Substitutions in a nanobody designed against ribosomal protein bS6

The target is small ribosomal subunit protein bS6 from the Microgenomates group.

Target sequence: MKILKEKRVRSYELTFLVPASLTTVDIAAANTAVLALIKKHGLTITDQEDWGKKELAYPIRFSGKNEREAIYTHLVLEADAATVQAFEQAMYLQPNVIRHLLVQAEDAGTPVEDIKSGREA

Starting nanobody, numbered sequentially along the chain: QVQLQESGGGLVQPGGSLRLSCAASGSGIRFFFMGWYRQAPGKQRELVAAIDYNGITDYADSVKGRFTISRDNAKNTVYLQMNSLKPEDTAVYYCTANEPRRGVLYWGQGTQVTVSS

Here is the predicted structure of the unmutated complex.
């Protein structure tokens, strides 16, 4: 049985959070590392918004600290669905990313399932 | 506009149980980070329990083993099951949420829990 591999470029939204407790230099390095990872996996950035420091609903324990605020970055990406899976696995390994959310953007106004977010929620 | 509505508070004897609900409207909560805070009279607001969109939980030491946070995305609701209640648990309980896709923080209006000794 042959499985047809469909190659379709789709739009995704990536939001990622970096600890606000880091120095400005380390925040910039974390952002640069994420952008490099996006390029390494062949994803195209079509929009980027730096949302700055925001309060979290609850402290998130990260690297031995309770992080109460985070630096939010929101991106719109274009990618093949198979490429996105590998990219998201690599995002879980980023050392200064507290959390990320990667969702398909074409379902405007409703949440979409993460592609291999580590678990379907 | 997303709104959070708490319910299930009330008066209960020490050792009793209550289940708080936080129902969201205006958006699905599938990708939300959700939490419960409480504030007793004359005290600062403190985190009680938290749950992320992957189901990973965290608890304050004072409630660990007695309280359980859970989420039901199909019902758009987060729960706090409170067992073995103590007078020290008396507070207004608030539901909170981050919607990371929009970068927004929401708070509910609170529900009173009173544990009479």
């Amino acid at each position: 049985m042959k499985i047809l591999k469909e190659k379709r470029v789709r739009s995704y939204e990536l939001t990622f959070l970096v600890p606000a407790s880091l120095t400005t230099v380390d925040i910039a390095a974390a952002n640069t590392a994420v952008l490099a990872l996006i390029k390494k996996h062949g994803l195209t950035i079509t929009d980027q918004e730096d949302w700055g420091k925001k309060e979290l609903a609850y402290p998130i324990r990260f690297s031995g600290k309770n992080e109460r605020e985070a630096i939010y970055t929101h991106l719109v990406l274009e990618a093949d669905a198979a490429t996105v899976q590998a990219f998201e696995q690599a995002m879980y390994l980023q050392p200064n990313v507290i959390r990320h959310l990667l969702v398909q953007a074409e379902d405007a106004g409703t949440p979409v399932e993460d592609i291999k977010s580590g678990r379907e929620a | 506009q997303v709104q959070l509505q708490e319910s299930g508070g009330g008066l209960v004897q020490p050792g009793g149980s209550l289940r708080l609900s936080c129902a969201a409207s205006g958006s699905g909560i599938r990708f939300f980070f959700m939490g419960w805070y409480r504030q007793a009279p004359g005290k600062q607001r403190e985190l009680v329990a938290a749950i992320d969109y992957n189901g990973i939980t965290d608890y304050a030491d004072s409630v660990k083993g007695r309280f359980t946070i859970s989420r039901d995305n199909a019902k758009n609701t987060v729960y706090l099951q409170m067992n073995s209640l103590k007078p020290e648990d008396t507070a207004v309980y608030y539901c909170t949420a981050n919607e990371p896709r929009r970068g927004v923080l929401y708070w509910g209006q609170g529900t009173q829990v009173t544990v009479s000794s």

All structures and binding effects described here are computed rather than measured.

The first variant is G35L/I51L/A97N/G103F. Binder Gly35 and Ile51 graze target Tyr58, Ala97 grazes target Ala57, and Gly103 lies near target Trp51, Lys54 and Tyr72. Applied to the starting nanobody, these substitutions are predicted to be highly detrimental to binding. No reliable complex emerges, perhaps because the larger side chains lack room, and the starting sequence remains the working design.

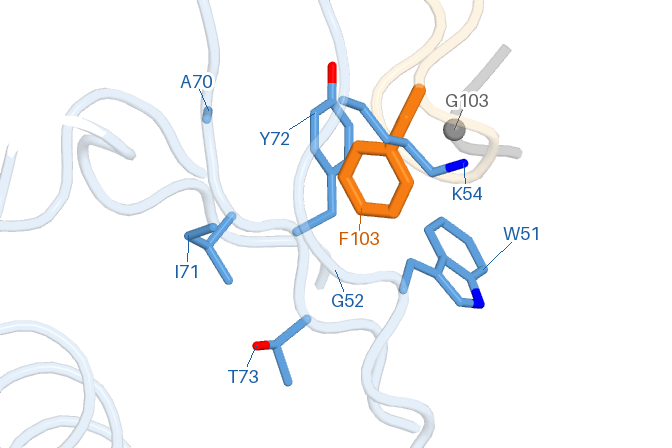
G103F near target Trp51, Lys54 and Tyr72, with the old residue gray, the new orange and the target blue. In every panel, a dashed line is a polar contact in that particular model; the text goes by what most predictions agree on, which may be fewer bonds.

G35S/A50T changes two binder residues at target Tyr58, which Gly35 brushes and Ala50 packs against. Of the two sequences, the better predicted binder is the working design. Ser35 and Thr50 both contact the tyrosine, but binder Tyr37 stops packing against target Ala57, suggesting that the added bulk disturbs the neighboring fit.

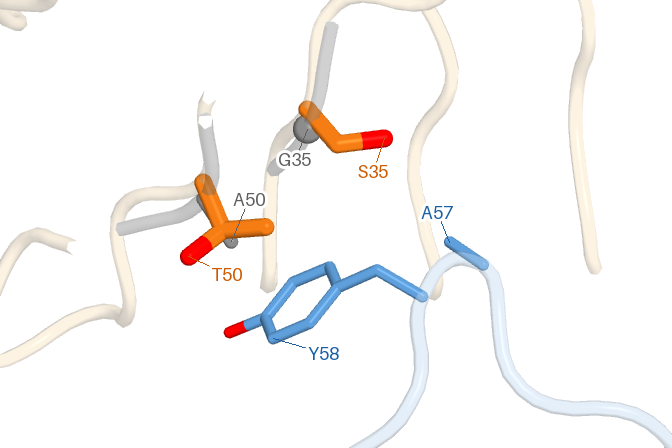
G35S/A50T beside target Ala57 and Tyr58.

Next is F31D/L105D, where binder Phe31 rests on target Leu101 and Val103, and Leu105 on target Glu55 and Ala57. Predicted affinity worsens sharply. The variant cannot be placed with confidence, plausibly because carboxylates are costly to bury against largely nonpolar surfaces.

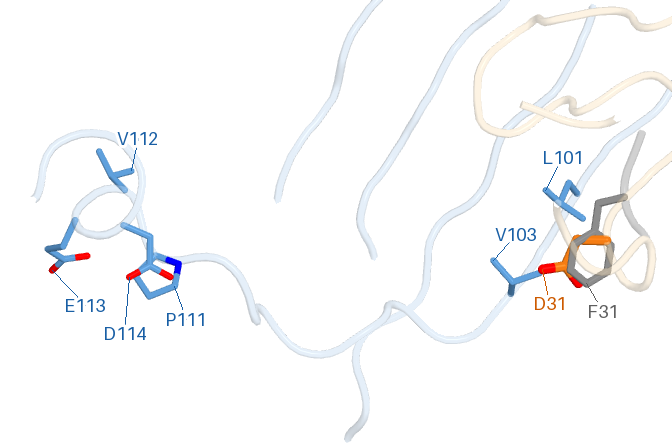
F31D beside target Leu101 and Val103.

In D52E/N98E/R102Y/G103P, binder Asp52 starts with a salt bridge to target Arg99, and Asn98 with a hydrogen bond to the backbone of target Ala57. Arg102 and Gly103 only skim target Trp51. The computed verdict is greatly reduced binding. No dependable pose remains, and although longer acids may misalign the polar contacts, no single cause can be isolated.

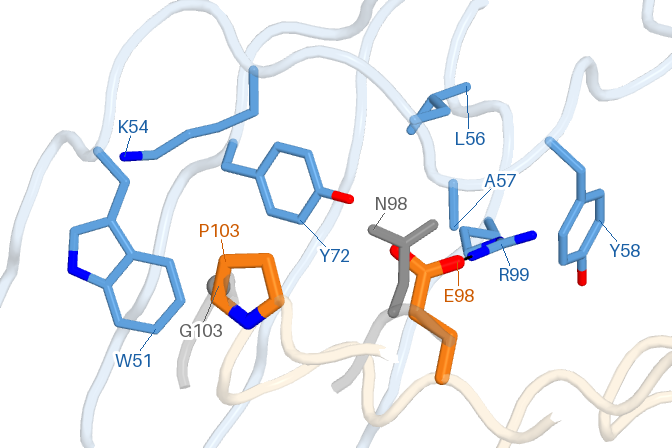
N98E/G103P near target Trp51, Lys54 and Ala57.

F32L/G103Q replaces binder Phe32, which has no stable target contact, and Gly103, which lies loosely by target Lys54. In a word, the prediction is better, and the variant becomes the working design. Leu32 packs against target Leu17 and Gln103 against target Lys54. The pose shifts, bringing binder Phe33 onto target Leu17 and binder Arg30 to target Val103 and the Gln104 backbone, while binder Phe31 and Tyr37 lose packing. The new contacts appear to outweigh the losses, though neither substitution can be credited alone.

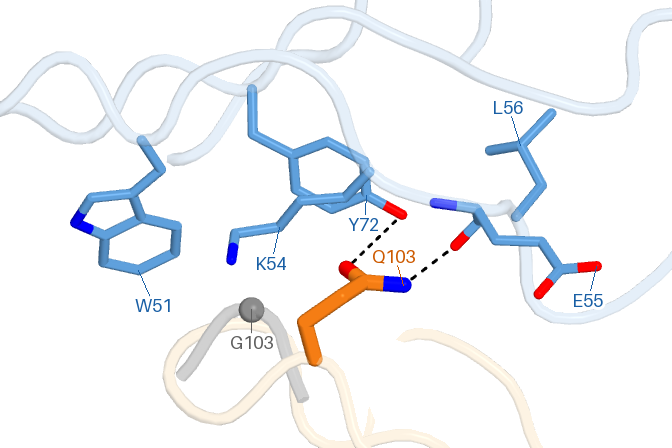
G103Q near target Trp51, Lys54 and Tyr72.

F33W/A50E/D52R/Q103I alters binder Phe33, which sits among target Leu17, Ala57, Tyr58, Ile60 and Arg99. Ala50, Asp52 and Gln103 contact target Tyr58, Arg99 and Lys54, respectively. Introducing this set is expected to give much looser binding. No credible complex forms. Tryptophan may overfill the site, and Arg52 would face a like charge in target Arg99.

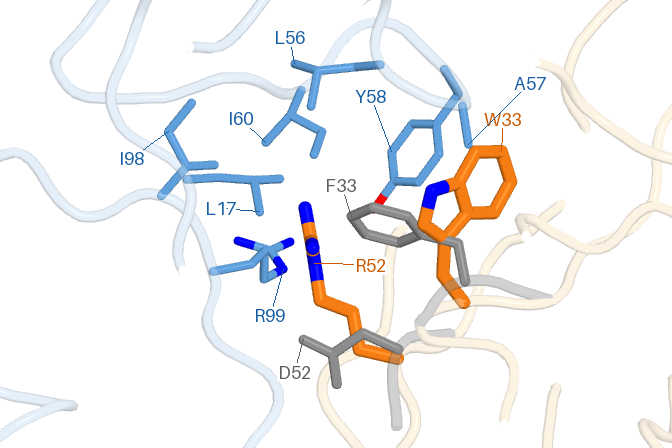
F33W/D52R among target Leu17, Tyr58, Ile60 and Arg99.

G28A/R30F/A50T/D52T changes binder Gly28, near target Glu106, and Arg30, on target Val103 and Gln104, along with Ala50 and Asp52 at target Tyr58 and Arg99. The combination is predicted to be strongly detrimental. The pose becomes uncertain, possibly because Thr52 cannot form the salt bridge and Thr50 adds bulk beside the target tyrosine.

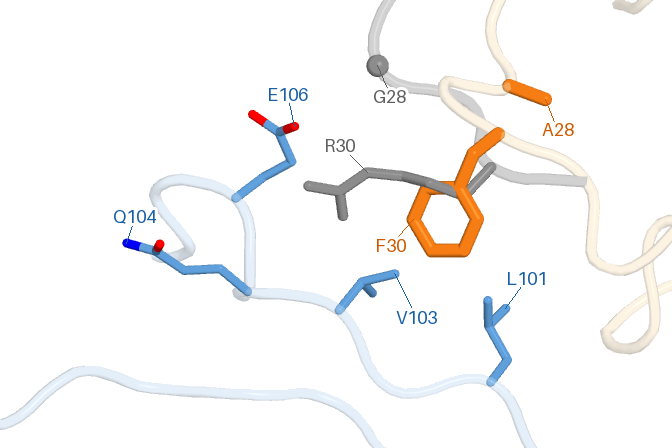
G28A/R30F near target Val103, Gln104 and Glu106.

R30Y/N98D/P100V/L105R again replaces binder Arg30, together with Pro100, on target Leu101, and Asn98 and Leu105, both on target Ala57. Of the two designs, the better predicted binder is the variant, which is carried forward. Tyr30 and Arg105 keep their predecessors' contacts, whereas Asp98 hardly reaches the alanine. Val100 covers target Thr15, Trp51 and Leu101, and binder Phe33 and Gln103 add target Leu56 and Trp51, respectively. This broader packing may compensate for binder Asp58 losing its bonds to target Tyr58 and Arg99, and binder Arg101 leaving the tryptophan.

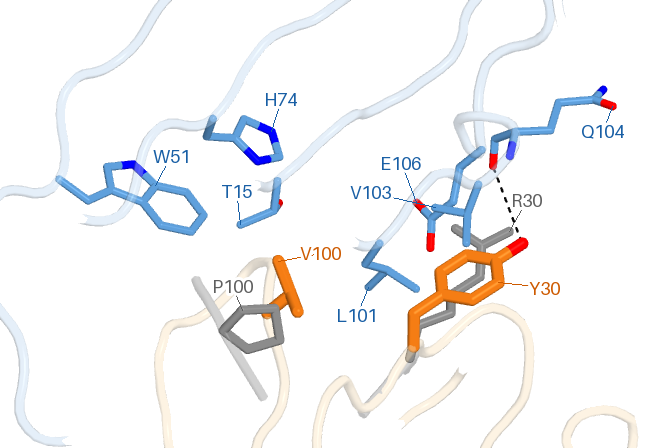
R30Y/P100V near target Thr15, Trp51, Leu101 and Val103.

Next comes L32T/I56W/V100L/Q103D. Binder Leu32 contacts target Leu17, Ile56 lies against target Arg99, Val100 covers the patch around target Trp51, and Gln103 hydrogen-bonds to target Lys54. Predicted affinity falls steeply, and no trustworthy pose is found. Threonine may cover the target leucine poorly, or tryptophan may be too large. An acid placed near the lysine does not rescue the set.

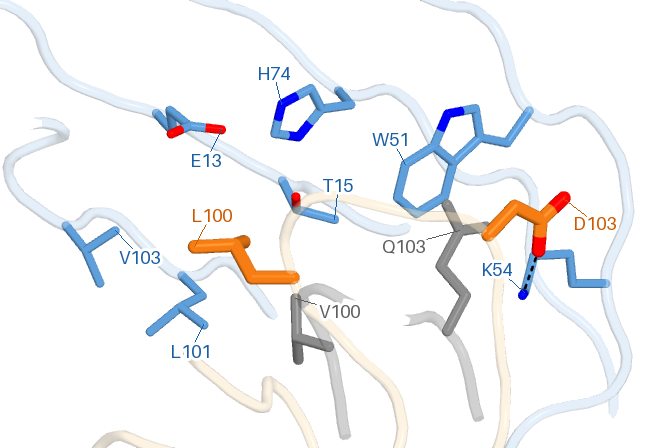
V100L/Q103D near target Thr15, Trp51 and Lys54.

Y30N/L32F/A50D/R101K changes binder Tyr30, Leu32 and Ala50, which rest on target Val103, Leu17 and Tyr58, respectively, and Arg101, which pairs with target Glu13. The modelled verdict is much weaker binding. The nanobody adopts a different pose, in which Lys101 keeps the salt bridge and touches target Leu101 but the other new residues make no lasting contact. That charge pair apparently cannot make up for the lost packing.

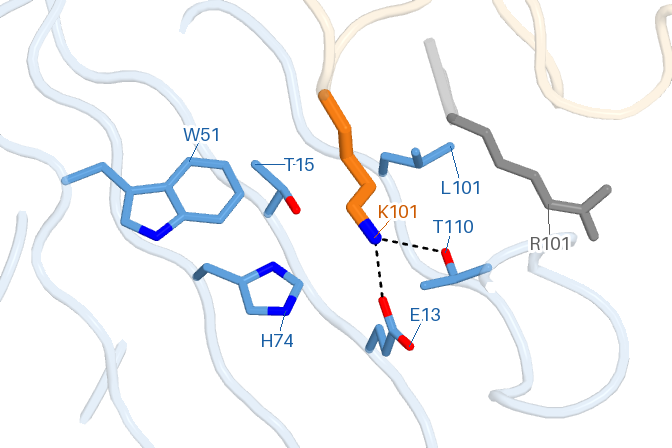
R101K near target Glu13 and Leu101.

In E99D/V100P/Q103P/R105L, binder Glu99 starts without a steady partner, Val100 and Gln103 share target Trp51, and Arg105 lies on target Ala57. Put briefly, predicted binding is worse. In a shifted pose, binder Asp98 and the Asp99 backbone bond to target Lys54, binder Tyr30 gains target Glu13 and Leu101, and Leu105 stays on the alanine. Pro100 meets target Thr15 and Tyr72, while Pro103 only grazes the lysine. Neither proline packs against the tryptophan, which may outweigh the gains.

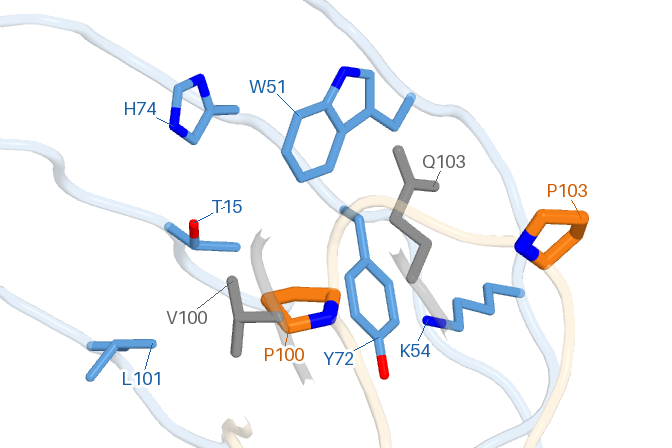
V100P/Q103P near target Thr15, Trp51, Lys54 and Tyr72.

L32E/N54I/D58F/D98W replaces binder Asn54, which hydrogen-bonds to target Tyr92 and the His100 backbone. Leu32 and Asp58 pack against target Leu17 and Tyr58, and Asp98 brushes target Ala57. With these substitutions, far looser binding is expected. No convincing pose results, plausibly because isoleucine cannot supply the side-chain hydrogen bonds and glutamate brings charge to a nonpolar contact.

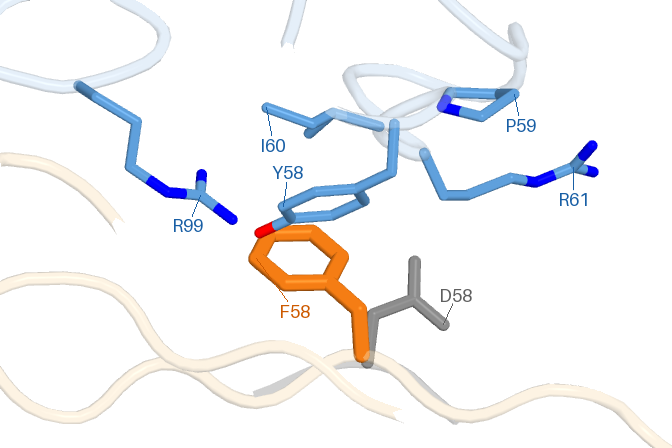
D58F beside target Tyr58 and Arg99.

Y30R/T57A/D98L/Q103P changes binder Tyr30, on target Val103, and Gln103, on target Trp51 and Lys54, while binder Thr57 and Asp98 make little or no contact. The set is predicted to be severely detrimental. There is no reliable structure to explain this, but proline would remove glutamine's hydrogen bond and could constrain the CDR3 loop.

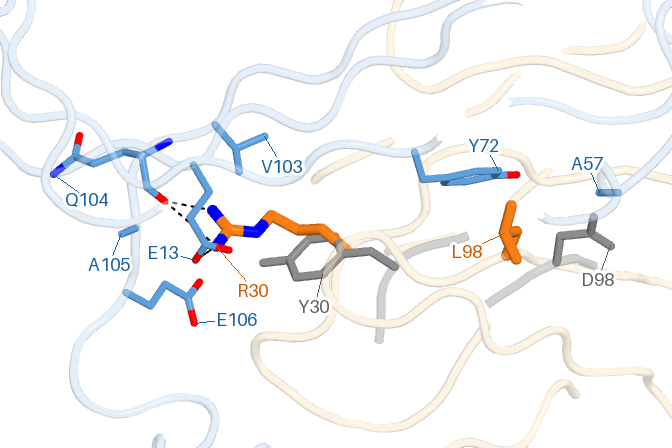
Y30R/D98L near target Ala57, Val103 and Gln104.

In I29S/T57A/V100L/R101P, binder Ile29 and Thr57 have no stable partners, Val100 touches target Thr15, Trp51 and Leu101, and Arg101 forms the salt bridge to target Glu13. Between the working design and the variant, the prediction favors the variant, which takes its place. Leu100 packs against target Thr15 and Trp51, and Pro101 joins it on the tryptophan, while binder Ser29 and Ala57 remain unengaged. As the pose shifts, binder Tyr30 hydrogen-bonds to target Glu13 and packs against it and target Leu101. The salt bridge thus seems dispensable when another donor and added packing replace it.

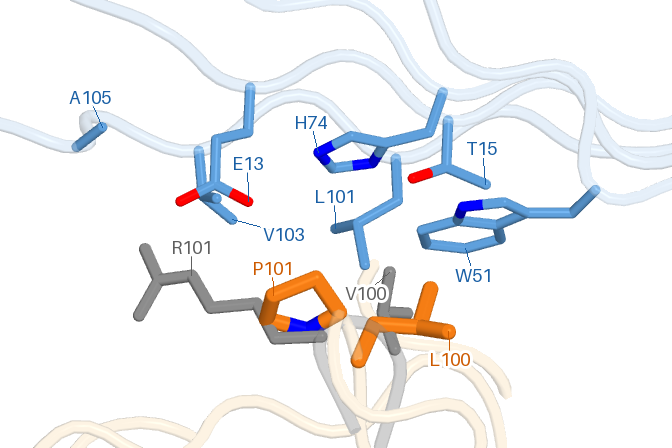
V100L/R101P near target Glu13, Thr15 and Trp51.

The next pair is L32F/Q103P, with binder Leu32 now on target Leu17 and Leu101, and Gln103 still bonded to target Lys54. Computed affinity declines. Phe32 additionally reaches target Thr15, Arg99 and His100, and binder Arg105 bonds to the backbone of target Leu56. Pro103 keeps the packing but not the hydrogen bond, and binder Phe33 and Asp52 lose packing against target Leu56 and Arg99, respectively. The larger ring may gain its contacts at its neighbors' expense.

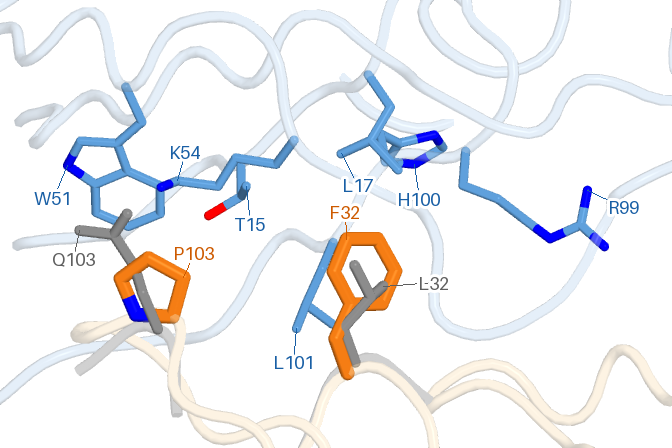
L32F/Q103P near target Leu17, Trp51, Lys54 and Arg99.

D58L/Q103F replaces binder Asp58, which in the working design again bonds to target Tyr58 and Arg99, and Gln103, the partner of target Trp51 and Lys54. The predicted verdict is greatly reduced binding. No well-defined complex is obtained, probably because neither hydrophobic side chain can reproduce the hydrogen bonds or the salt bridge.

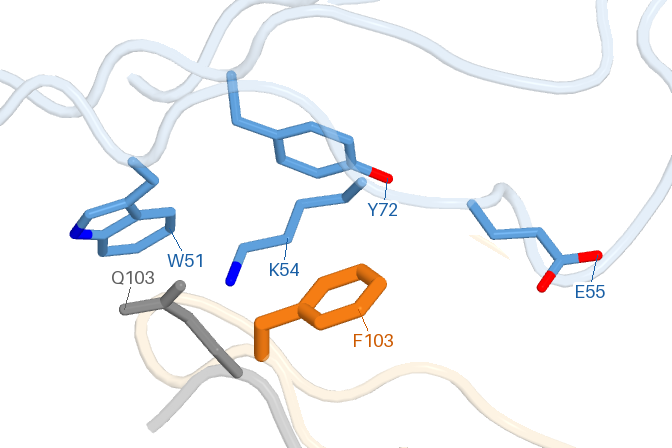
Q103F beside target Trp51 and Lys54.

Y30F/L32R/L100I/R105T changes binder Tyr30 and Arg105, which hydrogen-bond to target Glu13 and the Glu55 backbone, and Leu32 and Leu100, which cover target Leu17 and Trp51. In short, the prediction is far worse. The nanobody finds no reliable placement. Likely contributors are the missing tyrosine hydroxyl and an arginine set against the target's leucines, close to its Arg99.

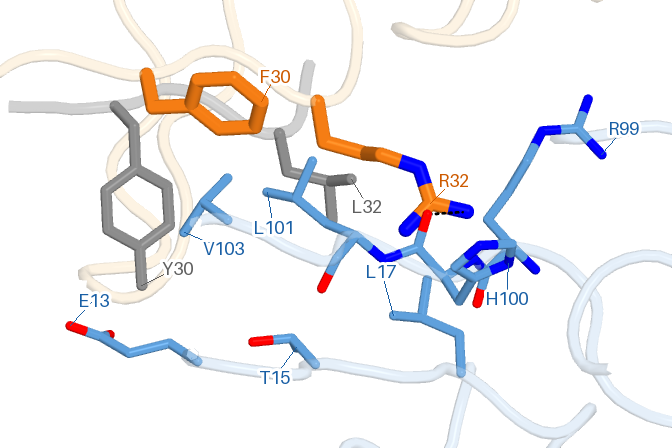
Y30F/L32R near target Glu13, Leu17, Arg99 and Leu101.

Y30D/F33G/L100I/P101S alters binder Tyr30 at target Glu13, Phe33 in the site around target Leu17 and Tyr58, and Leu100 and Pro101 on target Trp51. Introducing these changes is expected to loosen binding greatly. The pose is unresolved, plausibly because glycine leaves the phenylalanine's site empty and Asp30 faces another acid.

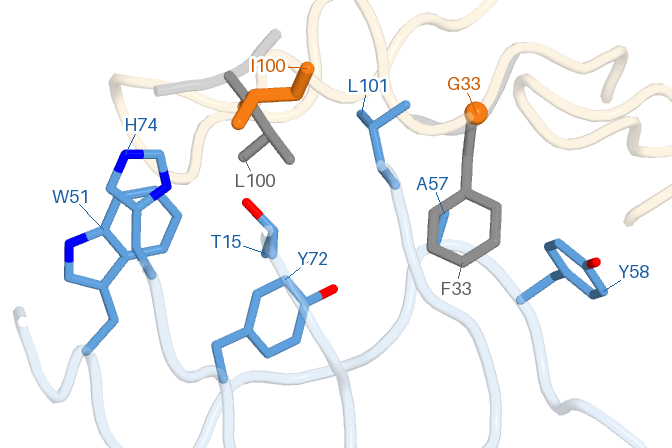
F33G/L100I near target Thr15, Trp51, Ala57 and Tyr58.

The best design overall carries I29S/R30Y/F32L/T57A/N98D/P100L/R101P/G103Q/L105R and is predicted to bind far better than the starting nanobody, with a confidently modelled interface.

Final sequence: QVQLQESGGGLVQPGGSLRLSCAASGSGSYFLFMGWYRQAPGKQRELVAAIDYNGIADYADSVKGRFTISRDNAKNTVYLQMNSLKPEDTAVYYCTADELPRQVRYWGQGTQVTVSS

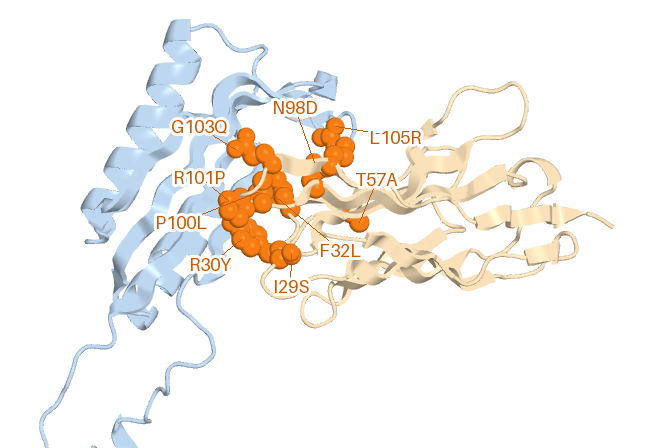
The final complex, with the target pale blue, the binder pale orange and side chains that differ from the start as orange spheres.

For this target, the predictions favor a closely fitted nonpolar center. In CDR1, binder Phe33 lies among target Leu17, Leu56, Ala57, Tyr58, Ile60 and Arg99, and a leucine at position 32 covers target Leu17 and Leu101. Tyrosine suits position 30, offering a ring to target Leu101 and Val103 and a hydrogen bond to target Glu13. Binder Leu47 and a small Ala50 accommodate target Tyr58, while binder Tyr37 bonds to the backbone of target Ala57.

Around this center, the predictions favor matched polar groups. In CDR2, aspartates at 52 and 58 pair with target Arg99, and Asn54 bonds to target Tyr92 and the His100 backbone. In CDR3, nonpolar Leu100 and Pro101 cover target Trp51, Gln103 bonds to target Lys54, and Arg105 reaches the backbone of target Glu55.

The predictions disfavor variants that put charge at binder position 32, resize Phe33, enlarge Gly35 or Ala50, replace either CDR2 aspartate, or exchange Gln103 for proline or a hydrophobic residue. Because every variant combines substitutions, these preferences for individual positions remain inferences.